# Fitting a minibinder to dihydrofolate reductase

A phenylalanine on a helix of Loigolactobacillus dihydrofolate reductase marked the target site, amid nonpolar side chains, exposed backbone and several basic residues. A 63-residue minibinder laid its third helix across it. All structures and binding outcomes described here were computed by a model, not measured.

Target sequence: MALKQLAYIWAEDQAHTIGLNGQLPWHLPADMHYFKTTTQDNLVIMGRRTFASFGGRPLPQRVNIVLTHQMDFKAPENVIVCHTKADVLQTAAQYPDQIPFIIGGATLYELFKQDVQLLYVTRIQTRVTGDTKMPALDWTAFQLQQQQTYLADDKNRYAYTFECYQRK

Starting binder: MTEEEREQIRENVIAMFKDLGEEVDEEDIDKAFEEIAKENKSYFSGFFILAMILYVEDLKKKR

Modelled complex:
């Protein structure tokens, strides 16, 4: 089943770094706010390790889906557990008025890269030390729809650009 | 989670709301800890801080 609105949301540095030791390697309040407003009232889809990184509880005001091949995974009451890519796509199709956002980790970004239709990427103008990178995407398959660049300020140490792409 | 780790997370949450120009109630932070740290996990993850912020914001909206 193909979802017309399956989306990725992530932030990366100039070397495509997305994490270090399970943490974001930067402090950018504007990007956290962007994540909040963009995903609110929609679906968020994540792997088990990313779910654990949020404290093992669902993110409020969102439909939470955790994809894991651990069949004995115990999740809180308001978390939908899926065990296959097909389960995720079928479940997301039950919410046709909401955008299903893949929010990580890297394994999920790799798994859905042929299915994703919308890319919400924050480009952070720095190079940080990190241990996790965003998997390669075929950017020629996507058309830039919107971008907005902001300079560094007293609360956001680096300049950043919010970009939205749509699959051609 | 140690008390030191908990205090560092609290400080990061407070700083984030301050950076956004928003007020934060310490009781909402305590309630968020009770909700999302029930399993006694030790984290200094940016993702956990983001989760705390989202929970505190949700609690603010409900008041």
């Amino acid at each position: 089943m193909a979802l017309k609105q399956l989306a990725y949301i992530w932030a990366e540095d100039q070397a495509h770094t997305i994490g270090l030791n399970g943490q974001l390697p930067w402090h950018l309040p504007a990007d956290m706010h962007y994540f909040k407003t963009t995903t609110q009232d929609n679906l968020v889809i994540m792997g088990r390790r990313t779910f654990a990184s949020f404290g093992g509880r669902p993110l409020p005001q969102r439909v939470n889906i955790v994809l894991t091949h651990q069949m004995d995974f115990k999740a809180p009451e308001n978390v939908i557990v899926c065990h296959t890519k097909a389960d995720v796509l079928q479940t997301a199709a039950q919410y046709p008025d909401q955008i299903p956002f893949i929010i990580g980790g890297a394994t999920l970004y790799e798994l859905f890269k042929q299915d994703v239709q919308l890319l919400y990427v924050t480009r952070i103008q720095t190079r940080v030390t990190g241990d996790t990178k965003m998997p390669a995407l075929d950017w020629t398959a996507f058309q830039l729809q919107q971008q907005q660049t902001y300079l560094a300020d007293d609360k956001n140490r680096y300049a950043y650009t919010f970009e939205c792409y749509q699959r051609k | 989670m140690t008390e030191e780790e908990r205090e560092q997370i609290r400080e990061n949450v407070i700083a984030m709301f301050k950076d956004l120009g928003e007020e934060v109630d310490e009781e909402d932070i305590d309630k968020a800890f009770e909700e999302i740290a029930k399993e006694n996990k030790s984290y200094f993850s940016g993702f956990f801080i983001l989760a705390m912020i989202l929970y505190v914001e949700d609690l603010k909206k409900k008041r």

That phenylalanine, target Phe54, touched binder Phe47, Leu50 and Ala51. Each step applied several swaps to the current lead, the best binder so far, and only predicted improvements were carried forward.

## The two ends of helix 3

The first step, L20M/K61R, changed Leu20 in helix 1, which touched target His33, and Lys61 in helix 3, hydrogen-bonded to target Gln40. In terms of predicted binding, it was neither a gain nor a loss. Met20 kept the same partner, while Arg61 rested against target Gln61.

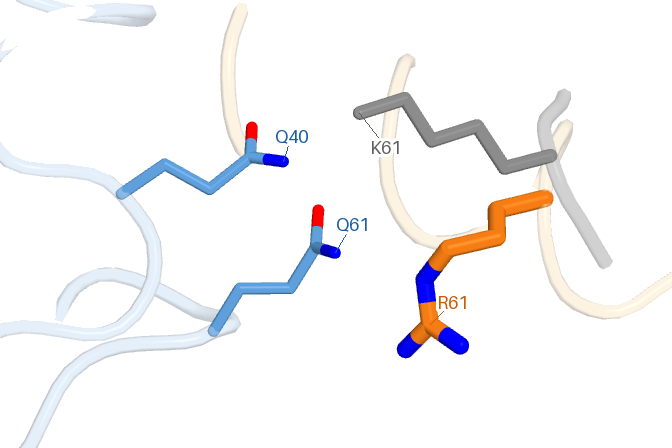
K61R with target Gln40 and Gln61, the old side chain gray, the new one orange and the target blue. Here and below, any dashes link polar atoms that lie close in one sampled model; some don't hold up in repeat predictions, and the text doesn't count them.

L20M/G46S paired the same methionine with a swap at Gly46, which grazed target Gln23, Leu24 and Met32 from the start of helix 3. This strengthened the modelled association and became the current lead. Ser46 hydrogen-bonded to the backbone of target Leu24, and Met20 also reached target Pro29; either may have helped.

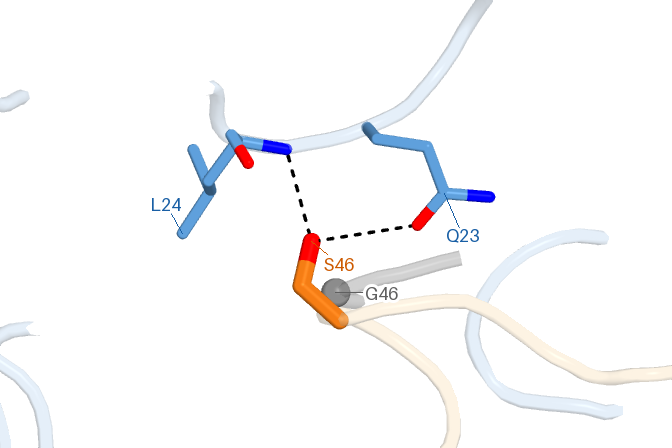
G46S with target Gln23 and Leu24.

E22S/F47L replaced loop residue Glu22, salt-bridged to target Lys36, and Phe47, which lay across target Gly22 to Leu24, Ser53 and Phe54. The model expected essentially unaltered binding. The salt bridge vanished, but Leu47 still met target Leu24, Ser53 and Phe54, perhaps the part of that patch that mattered.

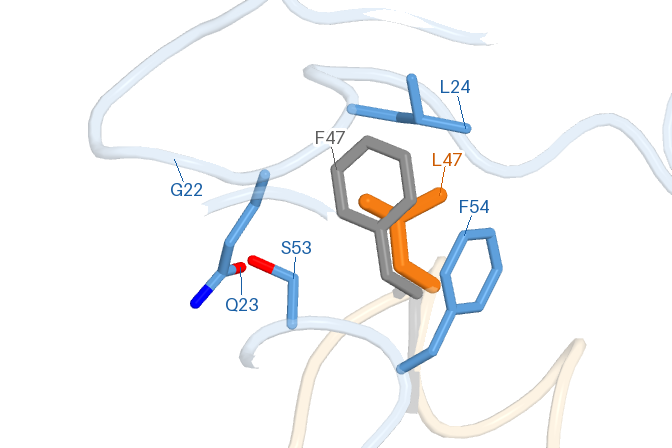
F47L with target Gly22 to Leu24, Ser53 and Phe54.

## The loop before helix 3

Y43L/Y55R removed two tyrosines: Tyr43 brushed target Ala52, while Tyr55 in helix 3 touched target Arg57 and Pro60 and hydrogen-bonded to the Pro58 backbone. This variant's computed binding was weaker than the current lead's. Leu43 found no lasting partner, and binder Glu35 lost its salt bridge to target Arg57. Arg55 kept the hydrogen bond, but may have missed the ring's flat surface.

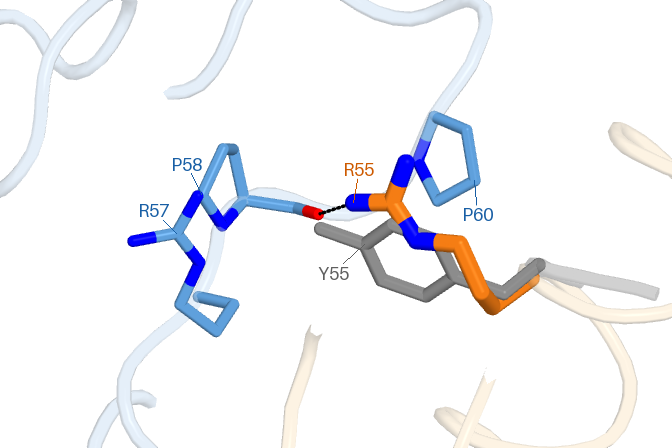
Y55R with target Arg57, Pro58 and Pro60.

Y43W/F47L enlarged the tyrosine near target Ala52 and trimmed the phenylalanine spanning target Gly22 to Leu24. The binder was predicted to hold on more loosely. Trp43 made no persistent contact, and the Glu35 salt bridge disappeared again. Since F47L had been tolerated earlier, tryptophan was the likelier cause.

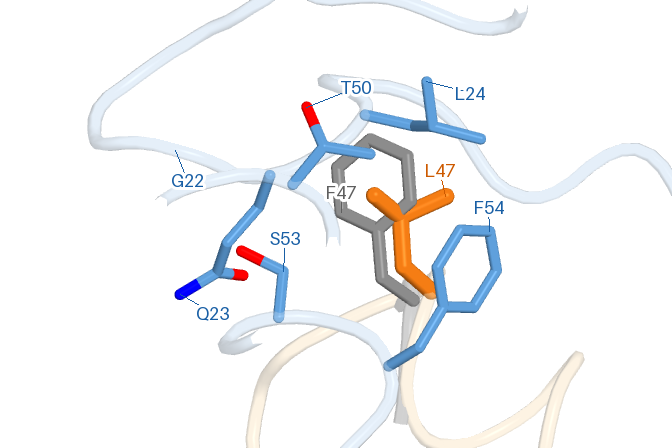
F47L with target residues including Leu24, Thr50 and Phe54.

E35I/Y43P/S45G replaced that salt-bridging glutamate in helix 2, the same tyrosine, and Ser45, hydrogen-bonded to the backbone of target Ser53. Affinity was estimated to be far higher, and all three were kept. The Pro43 backbone hydrogen-bonded to target Gln23, Ile35 and Gly45 hardly met the target, and Ser46 switched its bond to the target Trp26 backbone. Proline restricts a backbone and glycine frees it, so a reshaped loop may have seated better.

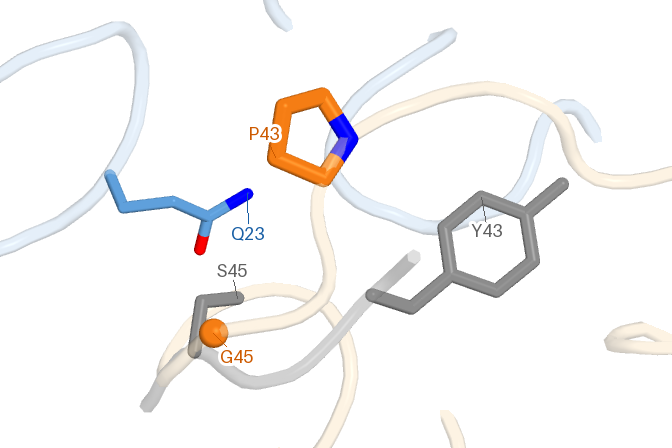
Y43P/S45G with target Gln23, the old binder overlaid on the new pose.

## The binding face of helix 3

S46L/L54H altered Ser46, nestled against target Gln23, Leu24 and Trp26, and Leu54, set among target Lys36, Leu59, Pro60 and Arg62. For predicted binding, this was a large setback. The model could not place the binder reliably, leaving no contacts to interpret; crowding at 46 or polarity at 54 was a plausible cause.

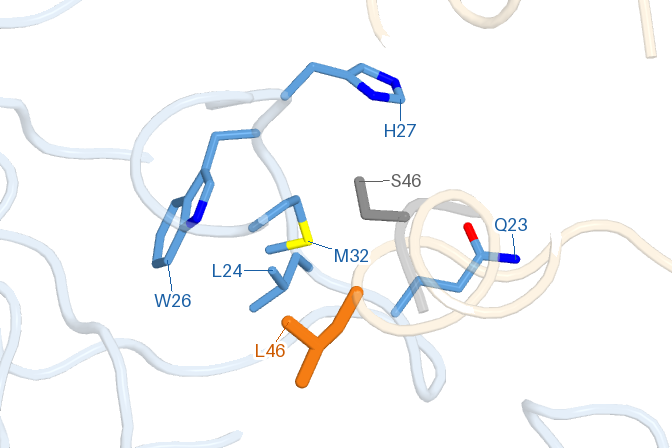
S46L with target Gln23, Leu24, Trp26, His27 and Met32.

A51S/Y55S/D58T changed Ala51 on target Phe54, Tyr55 along target Arg57, Pro58 and Pro60, and Asp58, hydrogen-bonded to target Gln61. It greatly weakened the modelled association. Ser51 gained a bond to the target Phe54 backbone, but Ser55 only skimmed Pro60 and Thr58 lost the Gln61 bond. The new hydrogen bond apparently could not repay those losses.

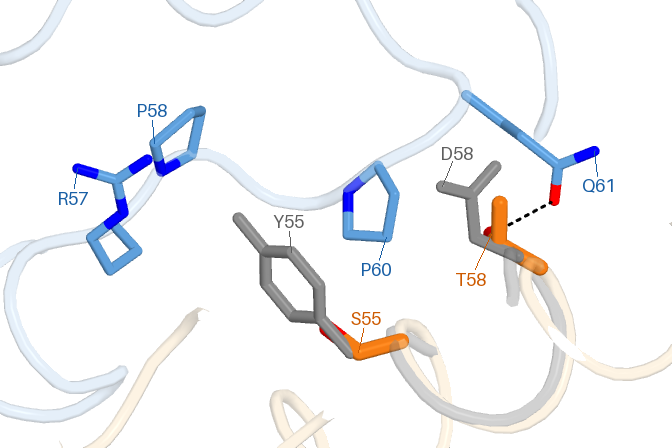
Y55S/D58T with target Arg57, Pro58, Pro60 and Gln61.

N40E/Y55L exchanged loop residue Asn40, resting on target Gly55, and again the tyrosine beside the target's prolines. The model expected diminished binding. Both new side chains made only glancing contact, and the hydrogen bond to target Pro58 was gone. Being nonpolar seemed insufficient at position 55.

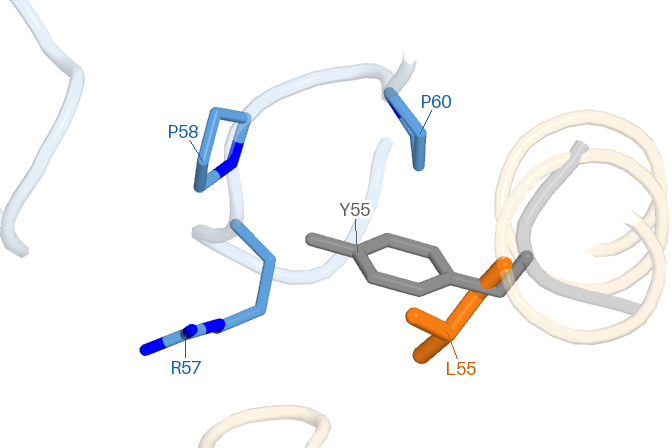
Y55L with target Arg57, Pro58 and Pro60.

F48Y/Y55K replaced that tyrosine along with Phe48, which touched target Gly55 and bonded backbone to backbone with target Ser53. The variant's computed binding was far weaker than the current lead's. No dependable complex emerged, though a lysine near target Arg57 could have added repulsion to the loss of a ring.

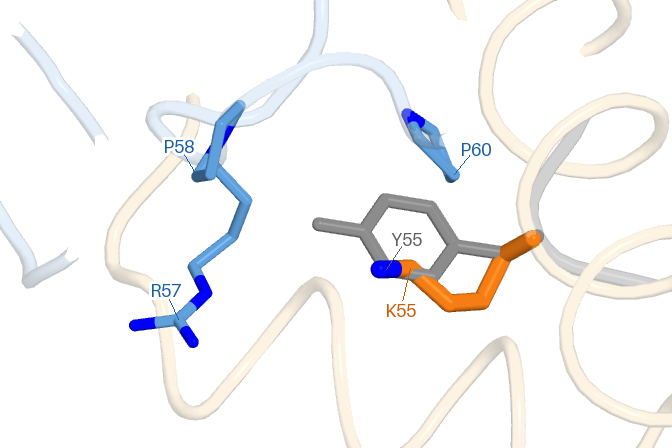
Y55K with target Arg57, Pro58 and Pro60, the variant overlaid on the earlier pose.

N12K/S46W/F47W/A51Y changed Asn12 in helix 1, hydrogen-bonded to target His27, and enlarged three residues that together covered target Gln23, Leu24 and Phe54. This binder was predicted to bind much more loosely. Both tryptophans reached target Phe35 and Tyr51 found new backbone partners, yet binder Phe48 lost target Ser53 and Gly55. The added bulk probably displaced the helix.

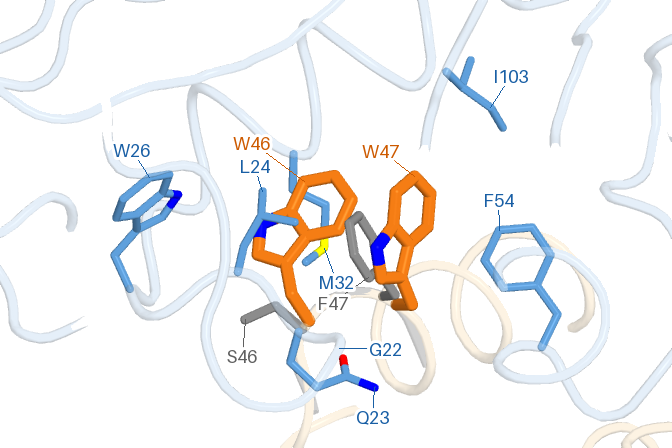
S46W/F47W with target residues including Leu24, Met32 and Phe54.

F47L/Y55W revisited the phenylalanine between target Leu24 and Phe54 and the tyrosine bonded to target Pro58. Estimated affinity was higher, making this the current lead. Leu47 gave up only target Gly22, and the binder's Ile35 backbone gained a bond to target Arg57. Trp55 retained both prolines and the backbone bond, plausibly because tryptophan, like tyrosine, combines a flat face with a hydrogen-bond donor.

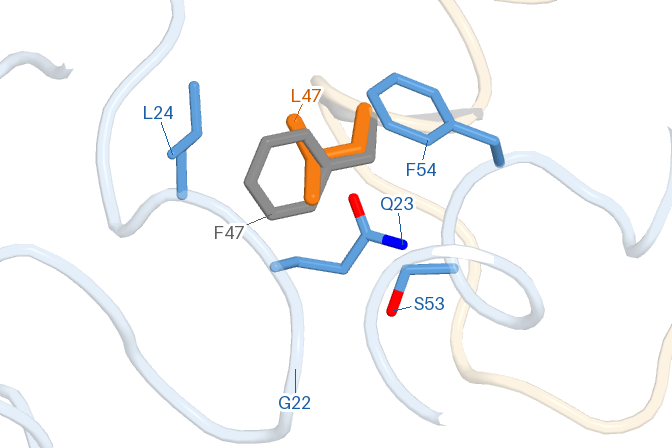
F47L with target Gly22 to Leu24, Ser53 and Phe54.

## Around the target helix bearing Met32

D19E/P43I/I49V/L54F altered Asp19, salt-bridged to target Lys155; Pro43, bonded to target Gln23; Ile49, on target Met32; and Leu54, beside target Leu59. In predicted binding it fell far behind the current lead. The salt bridge and Ile49's contact were lost. The new ring at 54 reached target Phe35, but may have been too large for its niche.

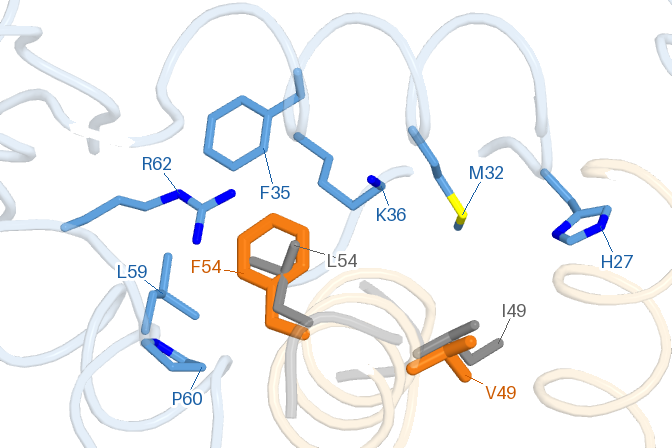
I49V/L54F with target residues including Met32, Phe35 and Leu59.

L47P/L50F replaced two leucines on target Phe54, the first also touching target Leu24 and the second Met32 and Phe35. The pair sharply weakened the modelled association. Pro47 lost Leu24 and the backbone bond to target Gln23, consistent with proline's missing amide hydrogen. Phe50 kept only Met32, suggesting a poor fit.

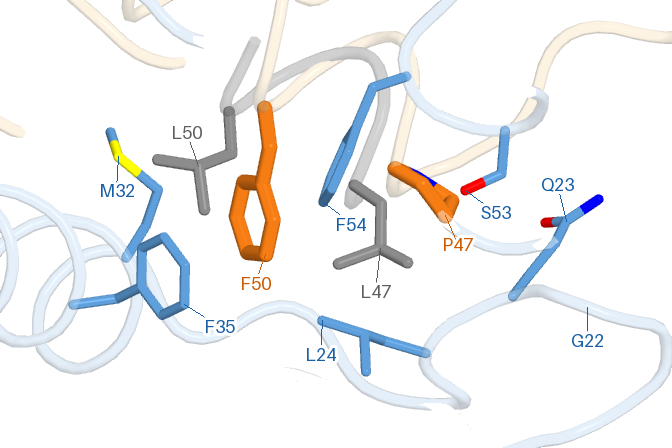
L47P/L50F with target residues including Leu24, Met32, Phe35 and Phe54.

M16L/F17A/E22V/K61R changed Met16, against target Met32 and His33; Phe17 and Glu22, neither then in regular contact; and Lys61, grazing target Gln40. The model expected improved binding, and the set was retained. Leu16 and Met20 both touched target Pro29 and Met32, Val22 brushed target Lys36, and Arg61 met target Gln61. Helix 1 may have settled more snugly, despite losing polar bonds to target His27 and Lys155.

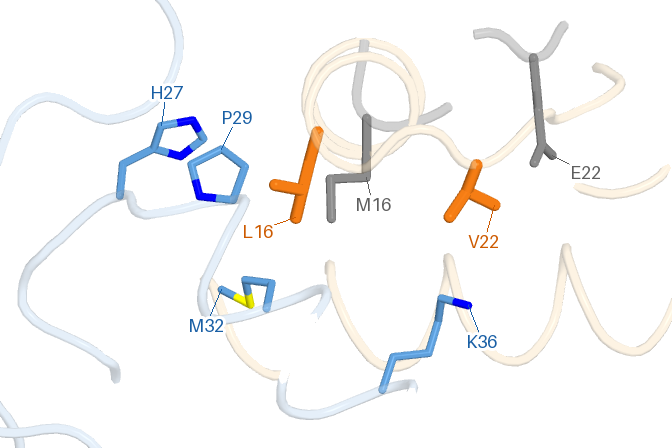
M16L/E22V with target His27, Pro29, Met32 and Lys36, the old binder overlaid on the new pose.

G45Y/L50M/L54Y/R61V replaced Gly45 near target Gln23, Leu50 on target Met32 and Phe35, Leu54 among target Lys36, Leu59 and Pro60, and Arg61 on target Gln61. Its computed binding was much weaker than the current lead's. The first three positions gained contacts, while Val61 lost touch and binder Met20 and Asn40 shed some packing. The contacts did not readily explain so large a drop.

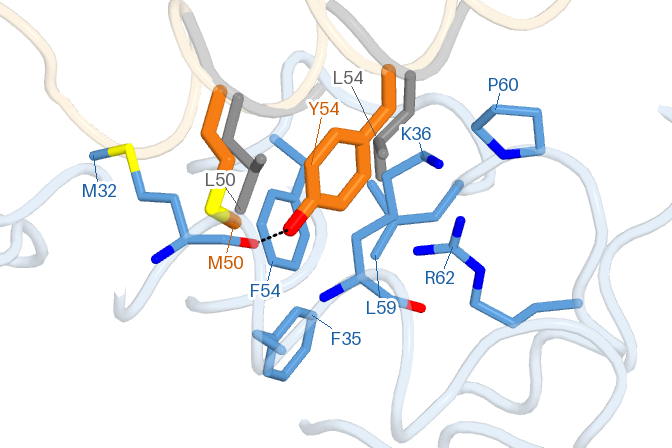
L50M/L54Y with target residues including Met32, Phe35, Lys36 and Phe54.

## The basic rim

L47Q/L54D put polar groups in place of the leucines that touched target Leu24 and Leu59, respectively. The binder was predicted to attach more loosely. Gln47 hydrogen-bonded to target Ser53, and Asp54 formed salt bridges with target Lys36 and Arg62 but left Leu59. These bonds probably did not cover the cost of stripping water from polar side chains.

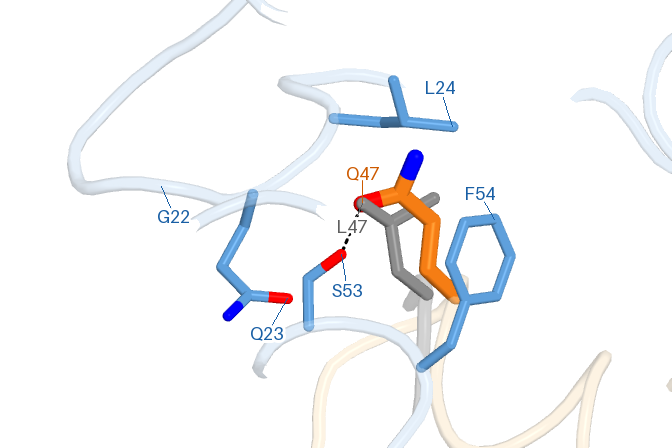
L47Q with target Gly22 to Leu24, Ser53 and Phe54.

I36M/N40Y changed Ile36 in helix 2, against target Arg57, and Asn40, against target Gly55. Affinity was estimated to exceed the current lead's, and both swaps were kept. Met36 stayed on Arg57, Tyr40 merely brushed Gly55, and binder Glu39 gained target Gly56. These modest shifts left the reason unclear.

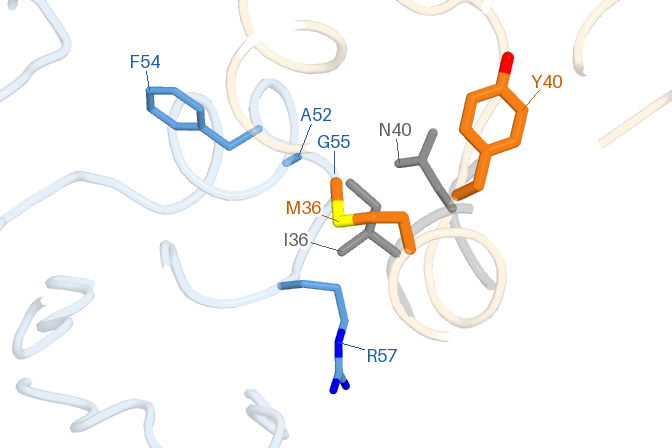
I36M/N40Y with target Ala52, Phe54, Gly55 and Arg57.

S46T/A51P/E57R altered Ser46, backbone-bonded to target Gln23; Ala51, on target Phe54; and Glu57, salt-bridged to target Lys36. In terms of predicted binding, it was a long way backward. The model found no trustworthy placement. Proline may have kinked helix 3, and arginine would have set a like charge beside Lys36.

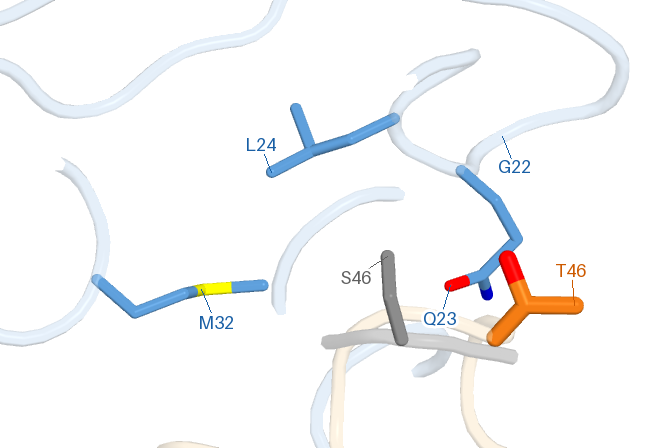
S46T with target Gly22 to Leu24 and Met32, the variant overlaid on the earlier pose.

## The whole interface

The best design was the lead completed by I36M/N40Y, predicted to bind far better than the starting binder, with a confidently modelled interface.

Final binder: MTEEEREQIRENVIALAKDMGVEVDEEDIDKAFEIMAKEYKSPFGSLFILAMILWVEDLKRKR

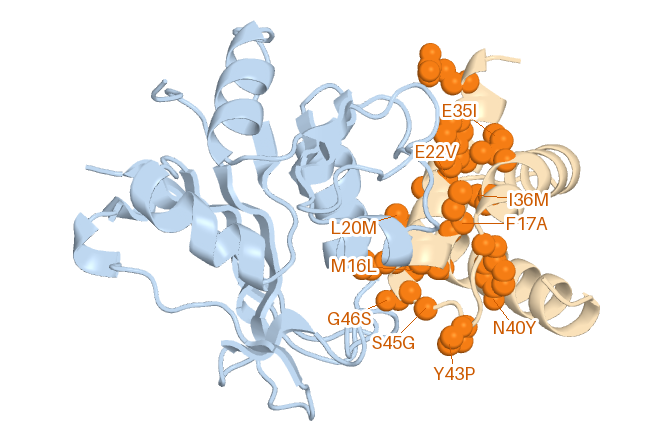
The final complex, with the target pale blue, the binder pale orange and side chains differing from the start as orange spheres.

Because swaps always came in groups, preferences at single positions remained inferences. The predictions favored a compact nonpolar face on binder helix 3: leucine or phenylalanine at 47 and alanine at 51 against target Phe54, Leu50 against target Met32 and Phe35, and Leu54 beside target Leu59. They also favored a small serine at 46, the Phe48 backbone bond to target Ser53, and an aromatic hydrogen-bond donor at 55 beside target Pro58 and Pro60.

Around that core, the favored designs carried nonpolar residues at 16 and 20, proline and glycine in the loop before helix 3, and Glu57 opposite target Lys36. The predictions argued against sets of swaps that enlarged binder positions 46, 50, 51 or 54, made 54 polar, removed the ring at 55, put proline in helix 3, or placed positive charge at 55 or 57.